The target is ferredoxin from Pseudomonadota.

Target sequence, possibly one domain of the protein: MYVILTTKPDEFHTVMEDGVTSVESYDYIFYGRKRANFTIAQIDGAERITIVEDTPPNIVNKVPSKLFESFGTLEEARAELDTLTHYGSMDIELRLV

Starting nanobody, numbered sequentially along the chain: EVQLVESGGGLVQPGGSLRLSCAASGFKLSNSLSAWYRQAPGKGRELVAGINMFGSTGYADSVKGRFTISRDNAKNTLYLQMNSLRPEDTAVYYCAARVLYAYGGRPGSMYWGQGTLVTVSS

The two are predicted to dock like this:
């Protein structure tokens, strides 16, 4: 089971805690600048995923992991990420990191 | 609670125009990857147009130059302006968003509206 986790610098970030294993991570490049990160991860026993707001008061959100849309294969997760970020003719790049 | 509510569908003659609206609540559209999809009878759901977190847009080849996606962050509303409509544009149109962050919501999840019917017929 694979999920897509997101970090948008200066807005929020997803914390990679125990029970969450990063499989592939992609920087979202827009007009030559990193604007976000998308990580395909496996949930290995984590009941909640932590998302932290990066603006005051820095709210911490503990989201039940089963609420994330999941994919049965890595290939399905990759395809969904590509679809969501390109929307046809967008001038963007997903850069594997 | 995350919700997406479409409006603006209807019956229009070929060559006509419609503007679809999608009111979002429970999250900021600027913290989402949002789009319009459509599904014609007996067909799969297809991407029509998308808009990213920074306002950059993309379109399916079949609608490029005729449809315009836009977002009003102050009203938290997504729009699709459809011009030069053709009978093959007939479909149920869905607002969708992959919500990247929402307090109390389901970050990383894809949310869908209930759809609005567009019929293009003589």
């Amino acid at each position: 089971m694979y999920v897509i986790l997101t970090t948008k610098p200066d807005e929020f970030h997803t914390v990679m805690e125990d029970g969450v294993t990063s499989v592939e991570s992609y920087d979202y490049i827009f007009y030559g600048r990193k604007r976000a990160n998308f990580t395909i991860a496996q949930i290995d026993g984590a009941e909640r995923i932590t998302i932290v707001e990066d603006t005051p008061p820095n709210i911490v959100n503990k989201v039940p992991s089963k609420l994330f849309e999941s994919f049965g294969t890595l290939e399905e997760a990759r395809a969904e990420l590509d679809t969501l970020t390109h929307y046809g003719s967008m001038d963007i790049e997903l850069r594997l990191v | 609670e995350v919700q997406l509510v479409e409006s603006g569908g209807g019956l229009v003659q070929p060559g006509g125009s419609l503007r679809l609206s999608c009111a979002a609540s429970g999250f900021k559209l600027s913290n989402s990857l949002s789009a319009w999809y459509r599904q014609a009878p007996g067909k799969g759901r297809e991407l029509v147009a998308g808009i990213n977190m920074f306002g950059s847009t993309g379109y399916a080849d079949s609608v490029k130059g005729r449809f315009t996606i836009s977002r009003d962050n102050a009203k938290n509303t997504l729009y699709l302006q459809m011009n030069s409509l053709r009978p093959e544009d007939t479909a149920v149109y869905y607002c969708a968003a992959r919500v990247l962050y929402a307090y109390g919501g389901r970050p990383g999840s894809m949310y869908w509206g209930q759809g609005t019917l567009v019929t293009v017929s003589s």

All structures here are computed models, and the binding outcomes drawn from them are predictions, not measurements.

## Variant 1

Tyr101→Phe alters CDR3 of the starting binder, which is the first reference and has no reliable pose from which to read contacts. The substitution is predicted to impair binding. The variant is also poorly placed, so a role for the missing hydroxyl is only a possibility.

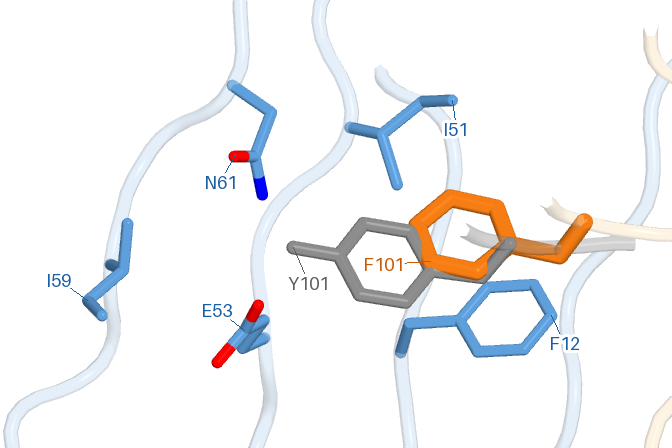
Tyr101→Phe is shown with the old side chain gray, the new one orange, and target residues including Phe12, Glu53 and Asn61 blue. Here and below, any dashes link polar atoms that lie close in one sampled model; the text counts only contacts that most of the models share.

## Variant 2

Asn31→Asp replaces a CDR1 amide, whose contacts are undefined, with a carboxylate. The result is a predicted loss. No dependable pose emerges, but the similar size of the two residues points to charge or hydrogen bonding as the cause.

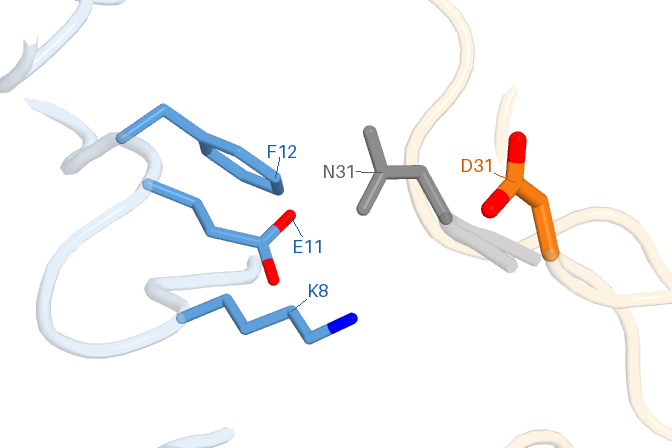
Asn31→Asp is shown with target Lys8, Glu11 and Phe12.

## Variant 3

Pro107→Trp exchanges a rigid CDR3 residue with no assignable partners for a large aromatic one. The calculation disfavors it. The binder's placement remains uncertain, leaving no contacts to explain why.

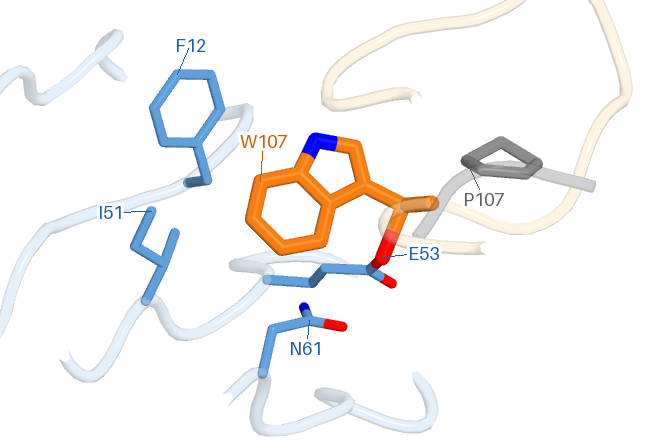
Pro107→Trp appears with target Phe12, Ile51 and Asn61, the old binder laid onto the new pose.

## Variant 4

Leu100→Arg/Tyr101→Leu adds a charge and removes a ring at adjacent CDR3 positions, both without defined contacts. The pair is predicted to be harmful, and the starting design remains the reference. The pose is still unresolved, and the two effects cannot be separated.

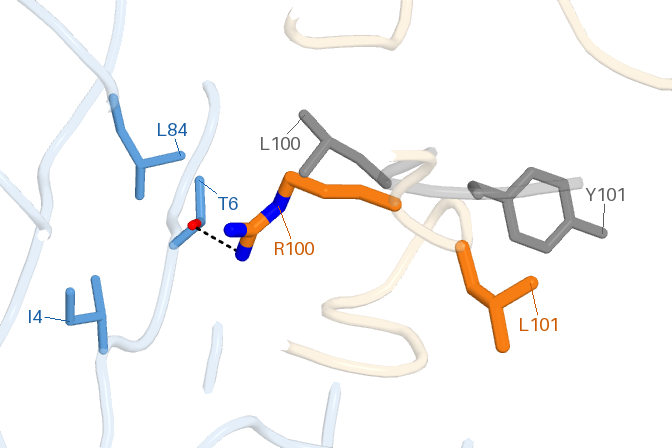
Leu100→Arg/Tyr101→Leu appears with target Ile4, Thr6 and Leu84, the old binder laid onto the new pose.

## Variant 5

Gly50→Glu/Pro107→Ile changes CDR2 and CDR3 at residues with no established partners. It is predicted to improve binding greatly and becomes the reference.

The binder now adopts a well-defined pose. Its Glu50 rests against target Tyr87, while its Ile107 meets target Val63 and Phe68 and forms backbone-to-backbone hydrogen bonds with target Leu67 and Glu69. Isoleucine offers a branched hydrophobic side chain and the backbone NH that proline lacks, which plausibly suits this segment, although neither substitution is tested alone.

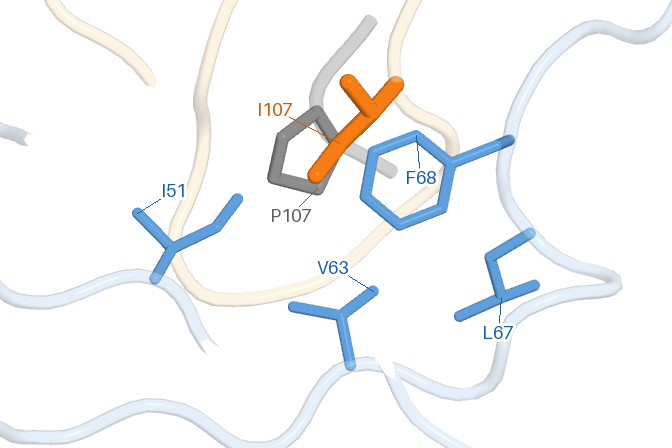
Pro107→Ile is shown with target Val63, Leu67 and Phe68.

## Variant 6

Met53→Glu/Thr57→Leu alters CDR2, where the methionine lies against target Phe38 and the threonine grazes target Tyr87, Gly88 and Ser89. A large predicted loss follows, and the pose becomes unreliable. Placing a carboxylate against an aromatic surface may be costly, but the leucine could also contribute.

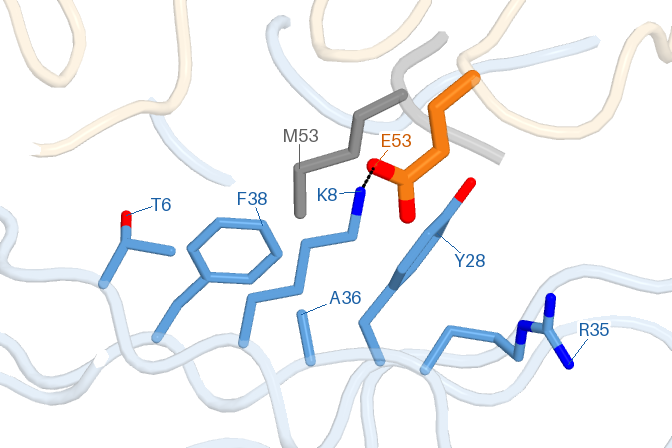
Met53→Glu is shown with target Lys8, Tyr28 and Phe38.

## Variant 7

Ile107→Val shortens the binder residue that contacts target Val63 and Phe68 and pairs with the backbone of target Leu67 and Glu69. It is strongly disfavored by the calculation, which no longer settles on a pose. Valine can make the same backbone bonds, so the extra carbon of isoleucine probably matters for filling this hydrophobic patch.

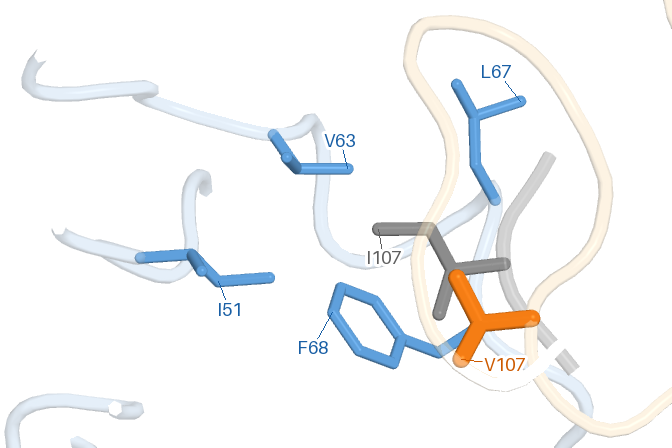
Ile107→Val is shown with target Ile51, Val63, Leu67 and Phe68.

## Variant 8

Arg106→Ile replaces a CDR3 residue that only brushes target Leu67. The substitution is predicted to impair binding severely, and no reliable pose remains. So faint a contact does not explain the result, which may reflect lost charge or an altered loop shape.

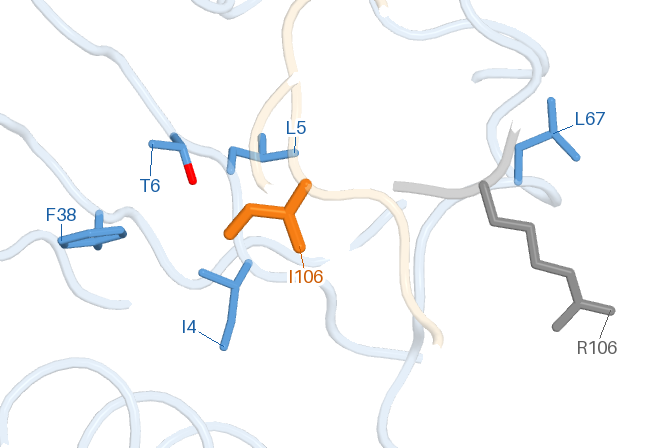
Arg106→Ile appears with target Thr6, Phe38 and Leu67, the variant laid onto the reference pose.

## Variant 9

Glu50→Leu makes a binder side chain lying against target Tyr87 nonpolar. The outcome is a predicted loss. Leucine keeps that contact, but binder Tyr103 loses its backbone hydrogen bond to target Asn61, suggesting that the change in CDR2 disturbs the seating of CDR3.

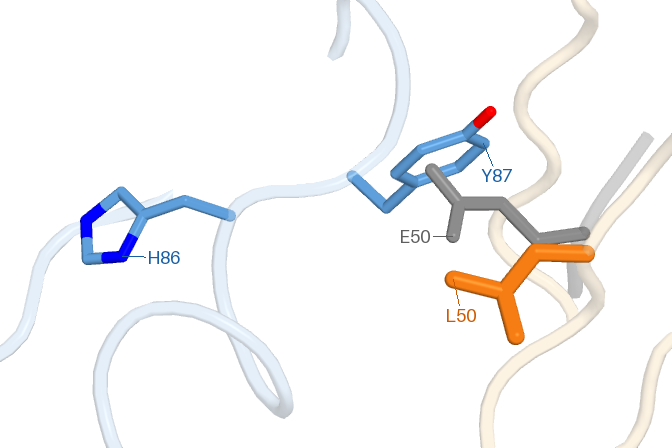
Glu50→Leu is shown with target His86 and Tyr87.

## Variant 10

Asn31→Lys replaces a binder amide that hydrogen-bonds to target Lys8 and sits against target Phe12. It is predicted to be very harmful, and the pose becomes uncertain. The two lysines may repel each other, but aspartate is also disfavored in variant 2, so the position appears to prefer a compact, neutral polar group.

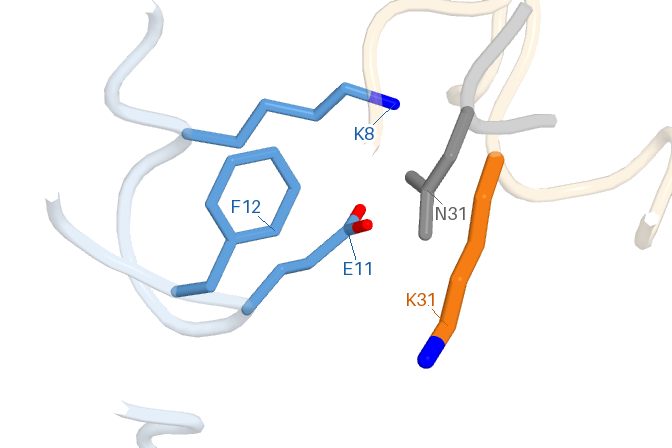
Asn31→Lys is shown with target Lys8, Glu11 and Phe12.

## Variant 11

Arg106→Phe/Gly108→Phe puts rings at CDR3 positions that lightly touch target Leu67 and Glu69, respectively. The calculation strongly disfavors the pair and yields no trustworthy pose. Removing arginine may be enough, as variant 8 suggests, though replacing a flexible glycine could also distort the loop around binder Ile107.

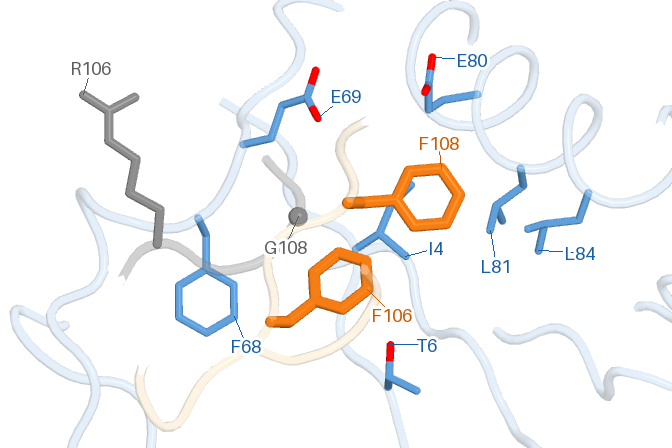
Arg106→Phe/Gly108→Phe is shown with target Ile4, Phe68, Glu69 and Leu84.

## Variant 12

Glu50→Gly/Gly58→Lys removes a CDR2 side chain resting on target Tyr87 and adds one where glycine skims target Tyr87 and Gly88. The pair gives a predicted gain and becomes the reference, with Ile107 retained.

Binder Gly50 makes only marginal contact with target Tyr87, as does binder Lys58 with target Gly88, so these contacts do not account for the result. Glutamate at position 50 appears dispensable, at least alongside the new lysine.

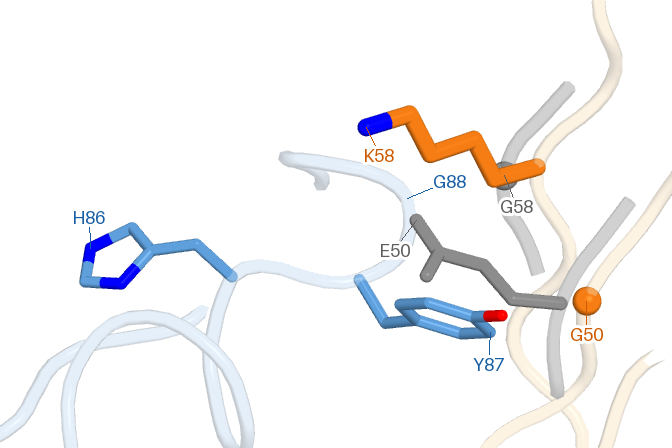
Glu50→Gly/Gly58→Lys is shown with target His86, Tyr87 and Gly88.

## Variant 13

Ser34→Trp/Phe54→Gln enlarges a CDR1 serine that grazes target Tyr87 and replaces a CDR2 ring nestled among target Lys8, Tyr28, Phe30 and Arg35. The predicted loss is large.

The binder moves to a different pose, in which its Trp34 has no consistent partner and its Gln54 hydrogen-bonds to the backbone of target Lys62. Lost aromatic packing, added bulk or both may displace it.

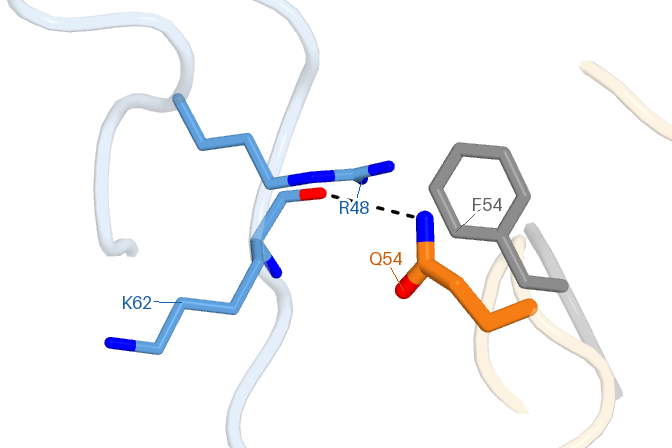
Phe54→Gln appears with target Arg48 and Lys62, the old binder laid onto the new pose.

## Variant 14

Ser56→Ala/Arg106→Tyr changes a binder serine that contacts target Phe30 and an arginine that, in the current reference, forms a salt bridge with target Glu69. Together they are predicted to impair binding greatly, leaving no dependable pose. Tyrosine cannot keep the salt bridge, a plausible cause given the other replacements of Arg106, but the alanine's share is unknown.

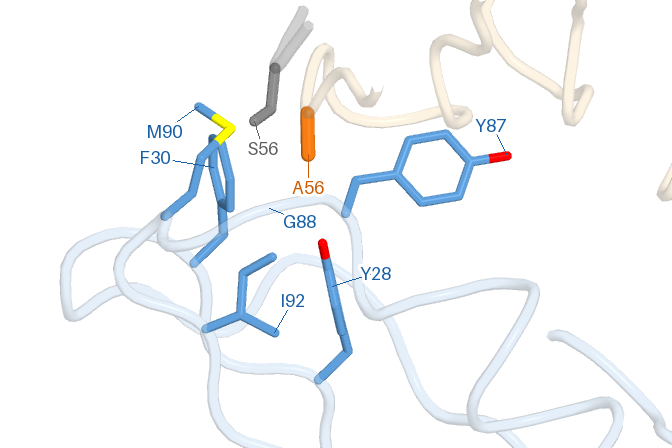
Ser56→Ala is shown with target Tyr28, Phe30 and Tyr87.

## Variant 15

Ser30→Glu/Tyr101→Val alters CDR1 and CDR3. The serine's backbone hydrogen-bonds to target Lys8, while the tyrosine lies against target Phe12, Ile51 and Glu53 and hydrogen-bonds to target Glu53 and Asn61.

The variant is strongly disfavored by the calculation and cannot be placed reliably. Valine lacks both the reach and the hydroxyl of tyrosine, which probably matters, although the added glutamate may contribute.

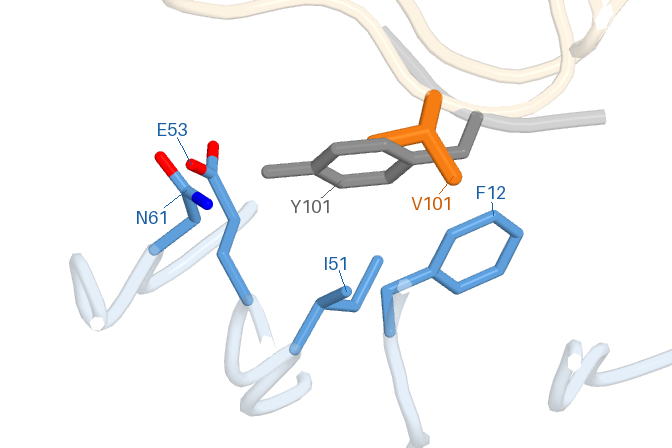
Tyr101→Val is shown with target Phe12, Ile51, Glu53 and Asn61.

## Variant 16

Tyr101→Trp/Gly108→His replaces the same packed, hydrogen-bonded tyrosine and a binder glycine that just reaches target Glu69. The pair is predicted to be harmful.

Binder Trp101 contacts target Phe12, Ile51, Asn61 and Val63 but lacks the tyrosine's hydrogen bonds. Binder His108 meets target Ile4 and hydrogen-bonds to target Thr6. Meanwhile, binder Tyr103 loses its packing against target Ile59 and Asn61, as does binder Ile107 against target Val63. The larger residues seem to gain contacts at the expense of the loop's overall fit.

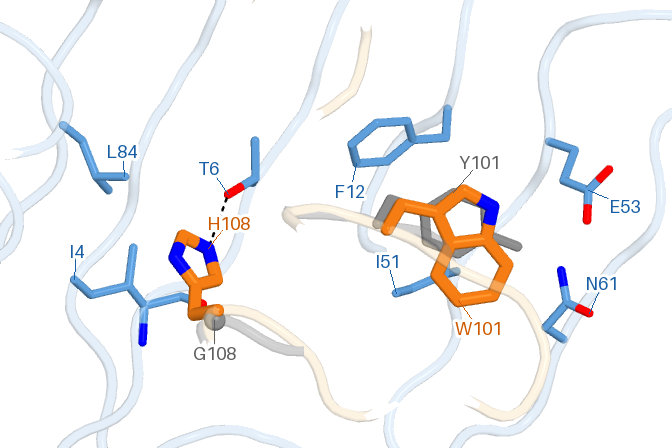
Tyr101→Trp/Gly108→His is shown with target Ile4, Thr6, Phe12, Ile51 and Asn61.

## Variant 17

Leu33→Ala trims a CDR1 side chain that rests against target Leu84 and Tyr87. It is favored by the calculation and becomes the reference. Alanine scarcely reaches either residue, but binder Ser56 now packs against target Tyr87. The smaller side chain may give that ring room to settle against CDR2.

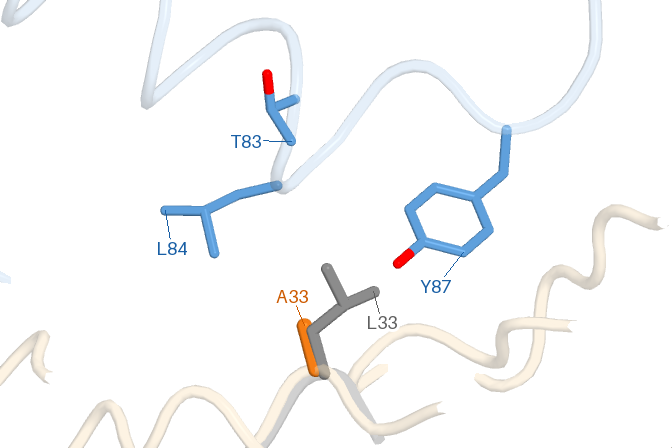
Leu33→Ala is shown with target Thr83, Leu84 and Tyr87.

## Final design and target preferences

The best design carries Leu33→Ala/Gly58→Lys/Pro107→Ile, with position 50 back at glycine. It has a confidently modeled interface and a large predicted gain over the start.

Final sequence: EVQLVESGGGLVQPGGSLRLSCAASGFKLSNSASAWYRQAPGKGRELVAGINMFGSTKYADSVKGRFTISRDNAKNTLYLQMNSLRPEDTAVYYCAARVLYAYGGRIGSMYWGQGTLVTVSS

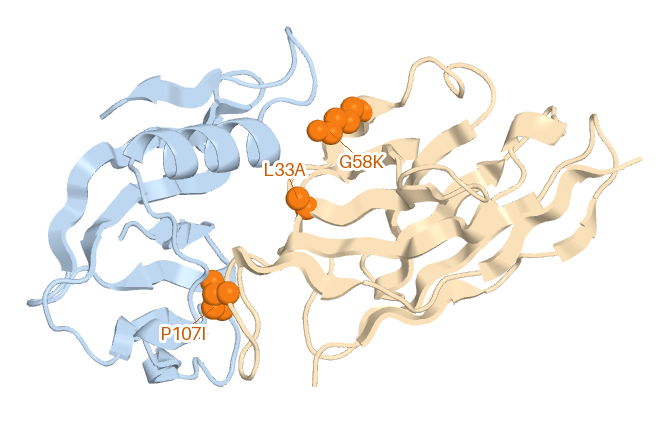
The final complex shows the target in pale blue, the binder in pale orange, and side chains that differ from the start as orange spheres.

In CDR3, the predictions favor isoleucine at 107, lying against target Phe68 and pairing with the backbone of target Leu67 and Glu69. At 101 they favor tyrosine, which combines packing against target Phe12 and Ile51 with hydrogen bonds to target Glu53 and Asn61. The model also pairs binder Arg98, Leu100, Tyr103 and Ser109 with target Glu80, Leu84, Asn61 and Glu69, respectively, though none is varied alone. Arginine is preferred at binder position 106, even though its contacts vary between models.

In CDR1, the predictions favor neutral Asn31 beside target Lys8 and Phe12, and a small residue at 33, while binder Lys28 forms an untested salt bridge with target Glu11. In CDR2, they favor keeping hydrophobic Met53 and aromatic Phe54 against the patch around target Phe38, with binder Asn52, Ser56 and Lys58 gathered at target Tyr87. That CDR2 advice rests only on modeled contacts and paired substitutions.

The predictions argue against either charge at binder position 31, leucine at 50, valine or tryptophan at 107, and replacing Tyr101 or Arg106. Less directly, they also disfavor a charge at 53, loss of the ring at 54, and bulky side chains at 34 or 108.